Designing a minibinder for a CarboxypepD_reg-like domain

A tyrosine in a loop of the target sits at the heart of this site, surrounded by an isoleucine, a tryptophan and a run of serines. The target is a CarboxypepD_reg-like domain-containing protein from Dokdonia, possibly just one domain of it, and the binder is a 66-residue miniprotein. All structures and binding effects here are computed estimates that still need testing by experiment.

Target sequence: MSYGQIEIRGKVISEYTKEPIWTGYEIKPNIEKHPISYSSEDGSYLIEYLEPNKEYEIILLVYGYEKPLKYIVKTNNGITYKDFLIEPNCNWKTKAQNDWDTSKAQFLLFGSIAPIMNTKADDSFEKKYGIEYFDFGCQPPTFECIIMYNEKIAELMDEKYGKTWRDKARKDIIGL

Starting binder: MSEIFKKSLDKAYFIYDLFKEKGYEGLVNMMLNKDHKAQIDFKENTVKLIDAKTKEVLEEAKLPEQ

Here is the predicted structure of the unmutated complex.
């Protein structure tokens, strides 16, 4: 009697955005056949060469999380399918509301290498609406947190000003 | 160099910088799609494109030393 290769497969997906998360993963017990791996852009991951009917600890190295996320998965006699829905590690809707209430609201940006500089139109937007564009540079927090913040500020802007402000805003606000 | 490998090098550079700073000297795999994966070797400073089914090395590049 012969069983096929024992594997774990699945996707890593943000519970908040419903989009795939590109993340590193490991498995314990850790052996030479299981180096640290990164998922594909569609969130797919694969762990091969496992034992059947055994509990393993899968460790996700999600960017922006202070600690790795750990999950117990038990293999079957073939391919075990397990998706991970990753909850946000933050509550930046509350942070956004507090900033709005204290006239410190921002729209969050991420410029990869070069800092994002305001144009004259950007300066006028900030002055008119009391919003500051903020660029995290090369060390941003988790994208889910940024999206939560910007969506909440956009909701508050819509409530106060209607939707016409959107035509004048930068096009690179994360999540919008 | 194939387009899949070119695109994987950008991600490999990001992972390389992230792990090299921490002194990592092992292997890191990257699942690219169902047909391809890449492997970063931090001792050899190489990235290899690997056929996921046959396990053959299809392309290889040297990472810049830093």
């Amino acid at each position: 009697m012969s069983y096929g290769q024992i594997e774990i497969r699945g996707k890593v997906i943000s519970e908040y955005t419903k989009e795939p998360i590109w993340t590193g993963y490991e498995i314990k017990p850790n052996i030479e056949k299981h180096p640290i791996s990164y998922s594909s852009e569609d969130g797919s991951y694969l762990i091969e060469y496992l034992e059947p009917n055994k509990e393993y600890e899968i460790i996700l190295l999600v960017y922006g999380y202070e600690k790795p996320l750990k999950y117990i998965v038990k293999t079957n006699n073939g391919i075990t399918y397990k998706d991970f829905l990753i909850e946000p590690n933050c509550n930046w809707k509350t942070k956004a509301q507090n900033d709005w209430d204290t006239s410190k609201a921002q729209f969050l940006l991420f410029g990869s290498i070069a800092p994002i500089m305001n144009t004259k139109a950007d300066d006028s937007f900030e002055k008119k609406y009391g919003i500051e564009y903020f660029d995290f540079g090369c060390q941003p927090p988790t994208f889910e947190c940024i999206i939560m913040y910007n969506e909440k500020i956009a909701e508050l802007m819509d409530e106060k000003y209607g939707k016409t402000w959107r035509d004048k805003a930068r096009k690179d606000i994360i999540g919008l | 160099m194939s387009e899949i490998f070119k695109k994987s090098l950008d991600k490999a550079y990001f992972i390389y910088d992230l792990f090299k700073e921490k002194g990592y000297e092992g292997l890191v795999n990257m699942m690219l799609n169902k047909d391809h994966k890449a492997q970063i070797d931090f001792k050899e400073n190489t990235v290899k494109l690997i056929d996921a089914k046959t396990k053959e090395v299809l392309e290889e590049a040297k990472l810049p030393e830093q």

That tyrosine is the target's Y38. The binder's first helix lies against the target's W22, I36 and Y38, while its first strand forms backbone hydrogen bonds with the target's I36, Y38 and S40. Each trial mutates the working design, meaning the best so far, which at first is the starting binder. Mutations always refer to binder residues.

1. Q: V28, in the binder's first strand, rests against the target's I36 and Y38. What is your best estimate: does V28->A strengthen, weaken or preserve binding? A: It weakens it greatly, by this estimate. The variant has no reliably predicted placement and is dropped. Alanine lacks valine's two methyl branches and favors strands less, so it probably supports this hydrophobic contact poorly.

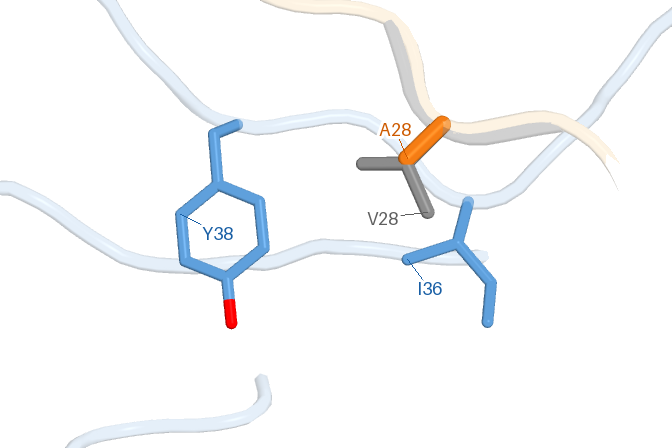
V28->A overlaid on the earlier design's pose, with the old side chain in gray, the new one in orange and the target's I36 and Y38 in blue. Only one of the repeated predictions is pictured each time, with dashes for its possible hydrogen bonds; the text counts only contacts that most of the models share.

2. Q: F19, in the binder's first helix, also touches the target's I36 and Y38. If F19->E were the only difference from the working design, would predicted binding remain the same? A: No, it would decrease, and F19 stays. The bound arrangement becomes uncertain. A likely reason is the cost of putting a negative charge against a largely nonpolar patch.

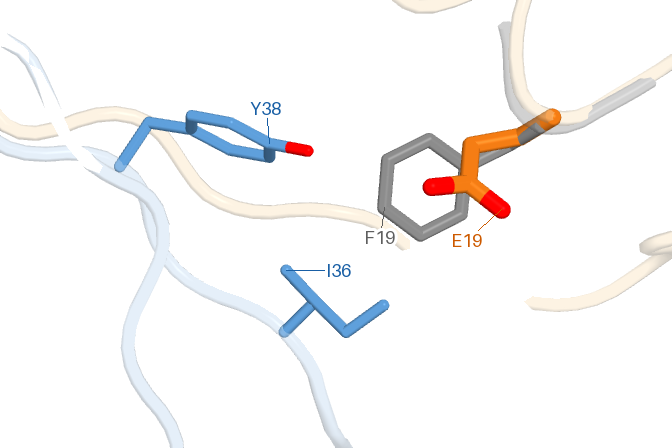
F19->E beside the target's I36 and Y38.

3. Q: The binder's strand residue L27 grazes the target's P35 and I36, and its loop residue K55 forms a salt bridge with the target's E48. Is the variant with L27->A and K55->W predicted to bind worse than the working design? A: Yes, far worse, and neither mutation is kept. No trustworthy complex emerges. Tryptophan cannot form the salt bridge, and alanine offers less hydrophobic surface, but the blame cannot be divided between them.

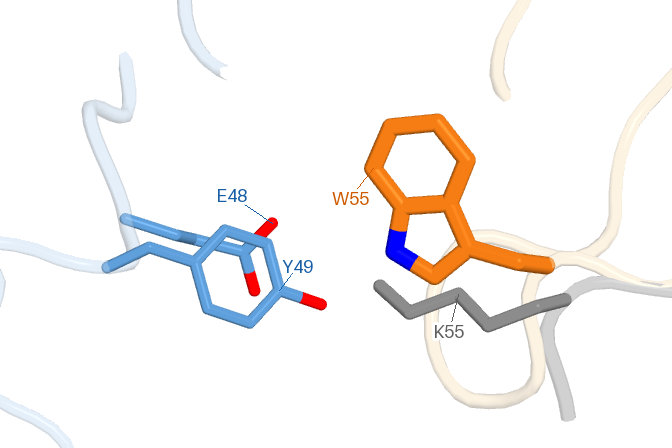
K55->W overlaid on the earlier design's pose, near the target's E48 and Y49.

4. Q: Consider F19->P, which replaces the ring lying against the target's I36 and Y38. Would you estimate that it strengthens, weakens or preserves binding? A: It roughly preserves it, by this estimate, and the working design is unchanged. The proline makes no lasting contact, and the binder settles differently. Its L27 meets the target's P35, its M31 meets the target's S39, and the backbone of its A52 hydrogen-bonds to the target's R9. Meanwhile the binder's K11 loses its packing against the target's W22 and E41, and the binder's I15 leaves W22. These gains and losses may cancel, so this is weak evidence that a helix-disrupting proline suits the position.

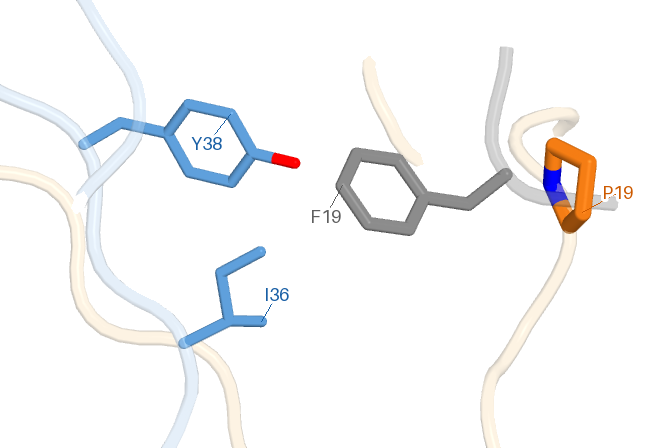
F19->P with the target's I36 and Y38.

5. Q: The binder's strand residue M31 makes backbone hydrogen bonds with the target's Y38 and S40 and nestles against its S44, Y45 and L46. With M31->T as the only change, would predicted binding stay the same? A: No, it would fall, so M31 remains. Only the backbone bond to the target's Y38 survives. Threonine is short and partly polar, and probably cannot reach the target strand that methionine covers.

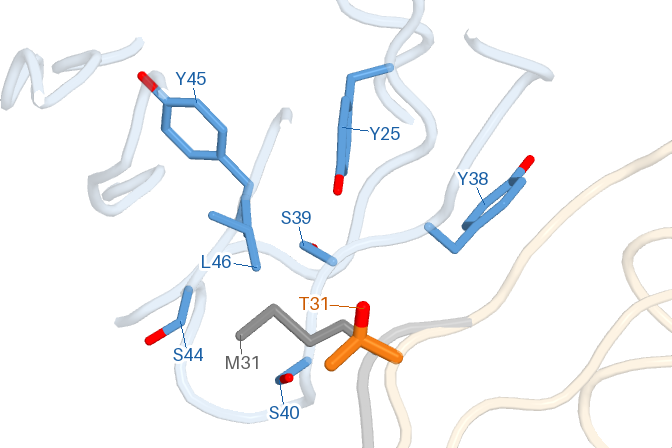
M31->T among the target's Y25, Y38, S39, S40, S44, Y45 and L46.

6. Q: V28->F puts an aromatic ring where valine meets the target's I36 and Y38. Is this variant expected to bind worse than the working design? A: Yes, much worse, and it is set aside. The prediction finds no convincing way to seat it. The ring may be hard to accommodate with the neighboring binder residues as they are, including the bulky F19, which touches the same target pair.

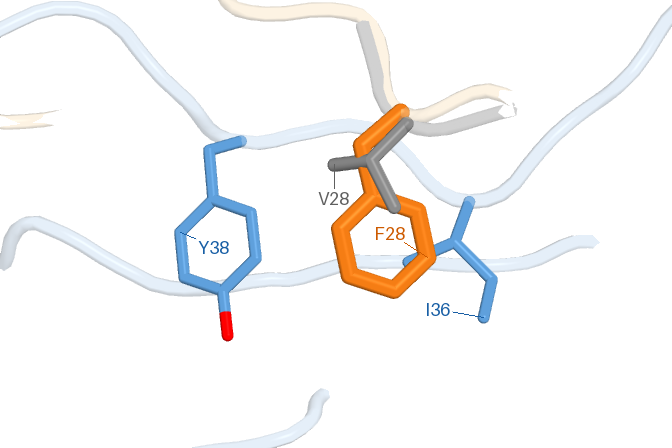
V28->F overlaid on the earlier design's pose, beside the target's I36 and Y38.

7. Q: E25 lies in a binder loop and has no persistent contact with the target. Does E25->Q strengthen, weaken or preserve binding, in your estimation? A: It preserves it, by this estimate, and is not adopted. Glutamine makes no lasting contact either, so the lost charge seems to matter little.

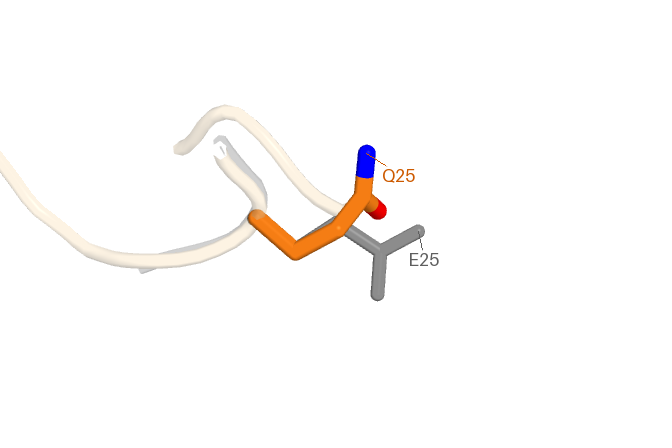
E25->Q, with no target residue near enough to draw.

8. Q: The binder's F19 and V28 share the target's I36 and Y38. If F19->H and V28->Y were the only differences, would predicted binding remain the same? A: Yes, about the same, so the working design stands. H19 hydrogen-bonds to the target's Y38, and the binder's Y28 touches only the target's I36. Contacts elsewhere are gained and lost just as in trial 4. A large ring at position 28 is therefore tolerated in this combination, perhaps because the smaller histidine leaves room or its hydrogen bond compensates. The pair does not reveal either mutation's own effect.

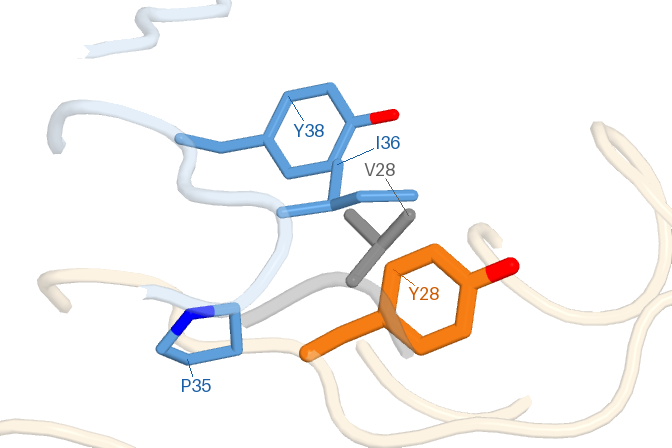
V28->Y near the target's P35, I36 and Y38.

9. Q: F19->V swaps the ring touching the target's I36 and Y38 for a small branched side chain. Is the variant worse at binding, as modelled? A: Yes, far worse, and it is discarded. Its position on the target is left in doubt. Valine has a short reach and suits helices poorly, but so does proline, and the contacts do not explain why the two fare so differently.

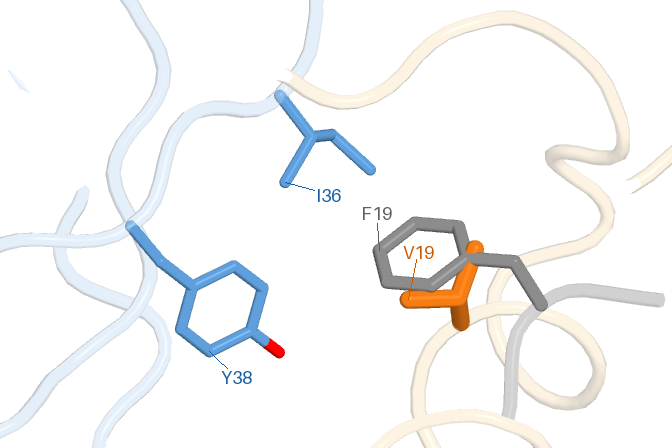
F19->V next to the target's I36 and Y38.

10. Q: The binder's strand residue M30 leans on the target's Y38, while its loop residue A52 has no regular partner. Do you estimate that M30->L with A52->I strengthens, weakens or preserves binding? A: The pair strengthens it, by this estimate, and both enter the working design. L30 only brushes the target's W22, Y38 and S39, while I52 reaches the target's L46. The binder's L27 and M31 gain contact with the target's P35 and S39, respectively. The binder's K11 leaves the target's W22, its Y24 leaves the target's I36, and its M31 loses the backbone bond to the target's S40. The new hydrophobic contact at position 52 is a plausible benefit, but neither mutation is tested alone.

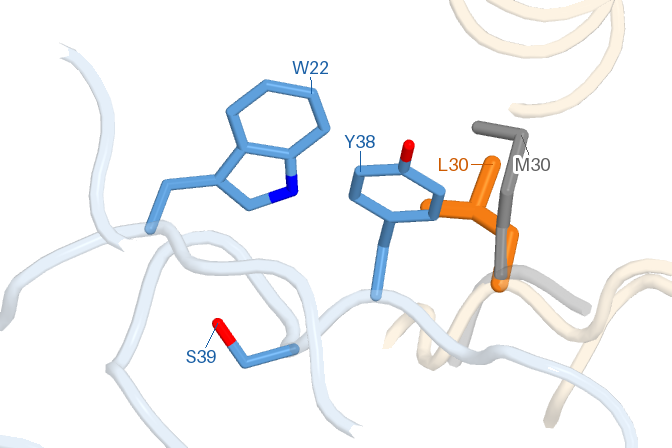
M30->L with the target's W22, Y38 and S39.

11. Q: In the updated working design, F19 still lies against the target's I36 and Y38. If F19->H were the only difference, would predicted binding be unchanged? A: No, it would increase, and H19 is carried forward. Histidine keeps the contact with the target's I36 and hydrogen-bonds to its Y38. A flat ring with polar nitrogens seems well matched to a patch that offers both nonpolar surface and a hydrogen-bonding partner.

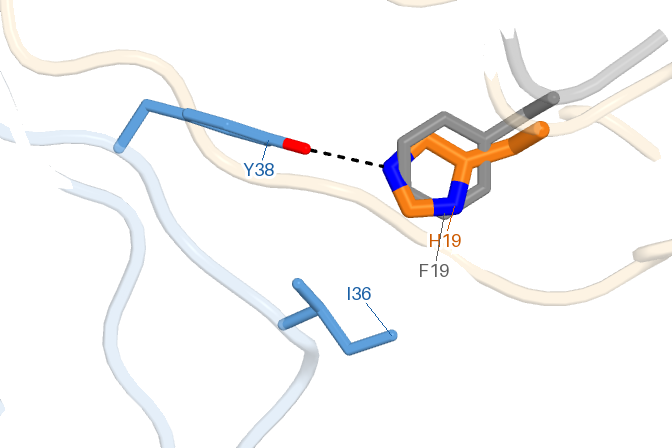
F19->H alongside the target's I36 and Y38.

12. Q: I15, in the binder's first helix, spans the target's W22 and Y38. Is the I15->M variant predicted to bind worse than the working design? A: Yes, by a wide margin, so I15 stays. Methionine holds on to the target's Y38 but not its W22. The binder's F14 also loses W22, and its K11 no longer nestles against the target's E41. Isoleucine's compact, branched shape probably seats this stretch of helix better than a flexible chain does.

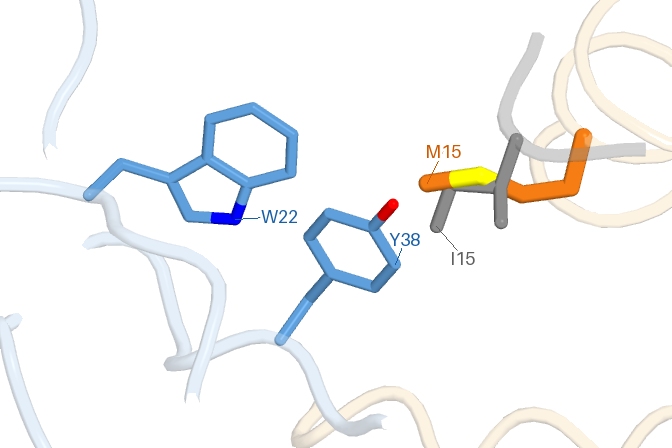
I15->M near the target's W22 and Y38.

13. Q: L32, in the binder's first strand, makes only glancing contact with the target's S40. What is your estimate for L32->H: stronger, weaker or preserved binding? A: Much weaker, by this estimate, and L32 is retained. Histidine finds no stable partner, and the binder moves. Its N29 gains a hydrogen bond to the target's S37, but its K11 loses both packing and salt bridge with the target's E41, and its L27 leaves the target's P35. So light a contact hardly explains the loss; leucine may instead support the binder's own fold.

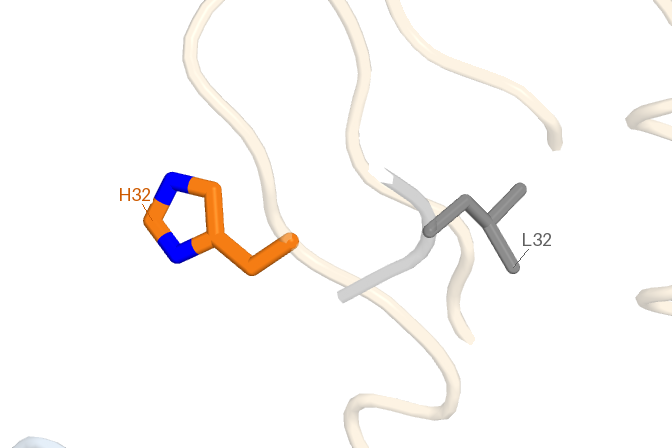
L32->H with the old binder overlaid on the new pose and no target residue close enough to draw.

14. Q: The binder's M31 now has a backbone hydrogen bond with the target's Y38 and touches its S39, S40 and L46. With M31->L alone, would predicted binding remain the same? A: No, it would rise, and L31 joins the working design. Leucine keeps the bond to the target's Y38, restores the backbone bond to its S40, and fits against its S40, S44, Y45 and L46. Longer than threonine and less flexible than methionine, it probably fills this space while steadying the strand.

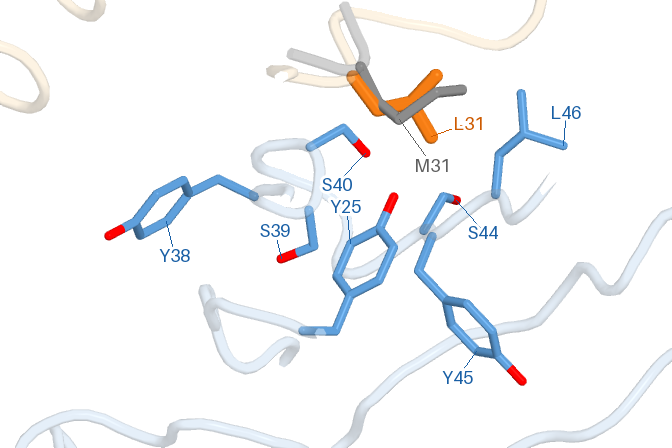
M31->L among the target's Y25, Y38, S39, S40, S44, Y45 and L46.

15. Q: The binder's strand residue L27 now rests on the target's P35. Is the L27->K variant expected to bind worse than the working design? A: No, they are comparable, and L27 stays. Lysine just skims the target's P35 and I36. This contact is probably peripheral, leaving the charge free to face water.

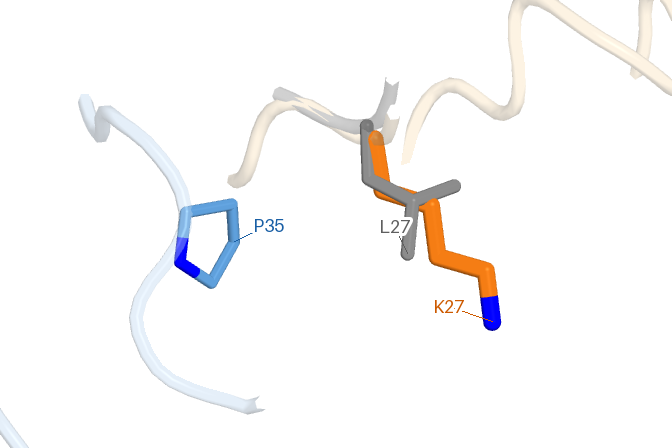
L27->K beside the target's P35.

The best design overall comes from trial 14 and carries F19->H, M30->L, M31->L and A52->I. It is predicted to bind far better than the starting binder, with a confidently modelled interface.

Final binder: MSEIFKKSLDKAYFIYDLHKEKGYEGLVNLLLNKDHKAQIDFKENTVKLIDIKTKEVLEEAKLPEQ

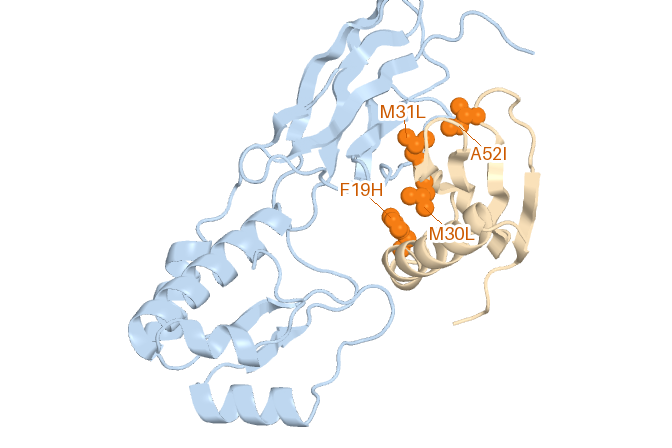
The whole final complex, with the target in pale blue, the binder in pale orange and the side chains that differ from the start as orange spheres.

What does this target want from a binder? The predictions favor a strand whose backbone, at positions 29 and 31, pairs with the target's I36, Y38 and S40. Along it, they favor a compact valine at 28 against the target's I36 and Y38, and leucine at 31 reaching the target's S44, Y45 and L46. Leucine at 30 and isoleucine at 52 are favored as a pair, touching the target's Y38 and L46, respectively.

On the binder's helix, the predictions favor isoleucine at 15 across the target's W22 and Y38, with F14 also on W22, and histidine at 19 to hydrogen-bond with Y38. Around the edges of the final model, the binder's K11 meets the target's E41, and its K37 and K55 form salt bridges with the target's E48, although none of these lysines is tested alone.

The predictions argue against alanine or phenylalanine as lone changes at binder position 28, glutamate or valine at 19, methionine at 15, threonine at 31, histidine at 32, and L27->A combined with K55->W. Glutamine at 25 and lysine at 27 make little predicted difference.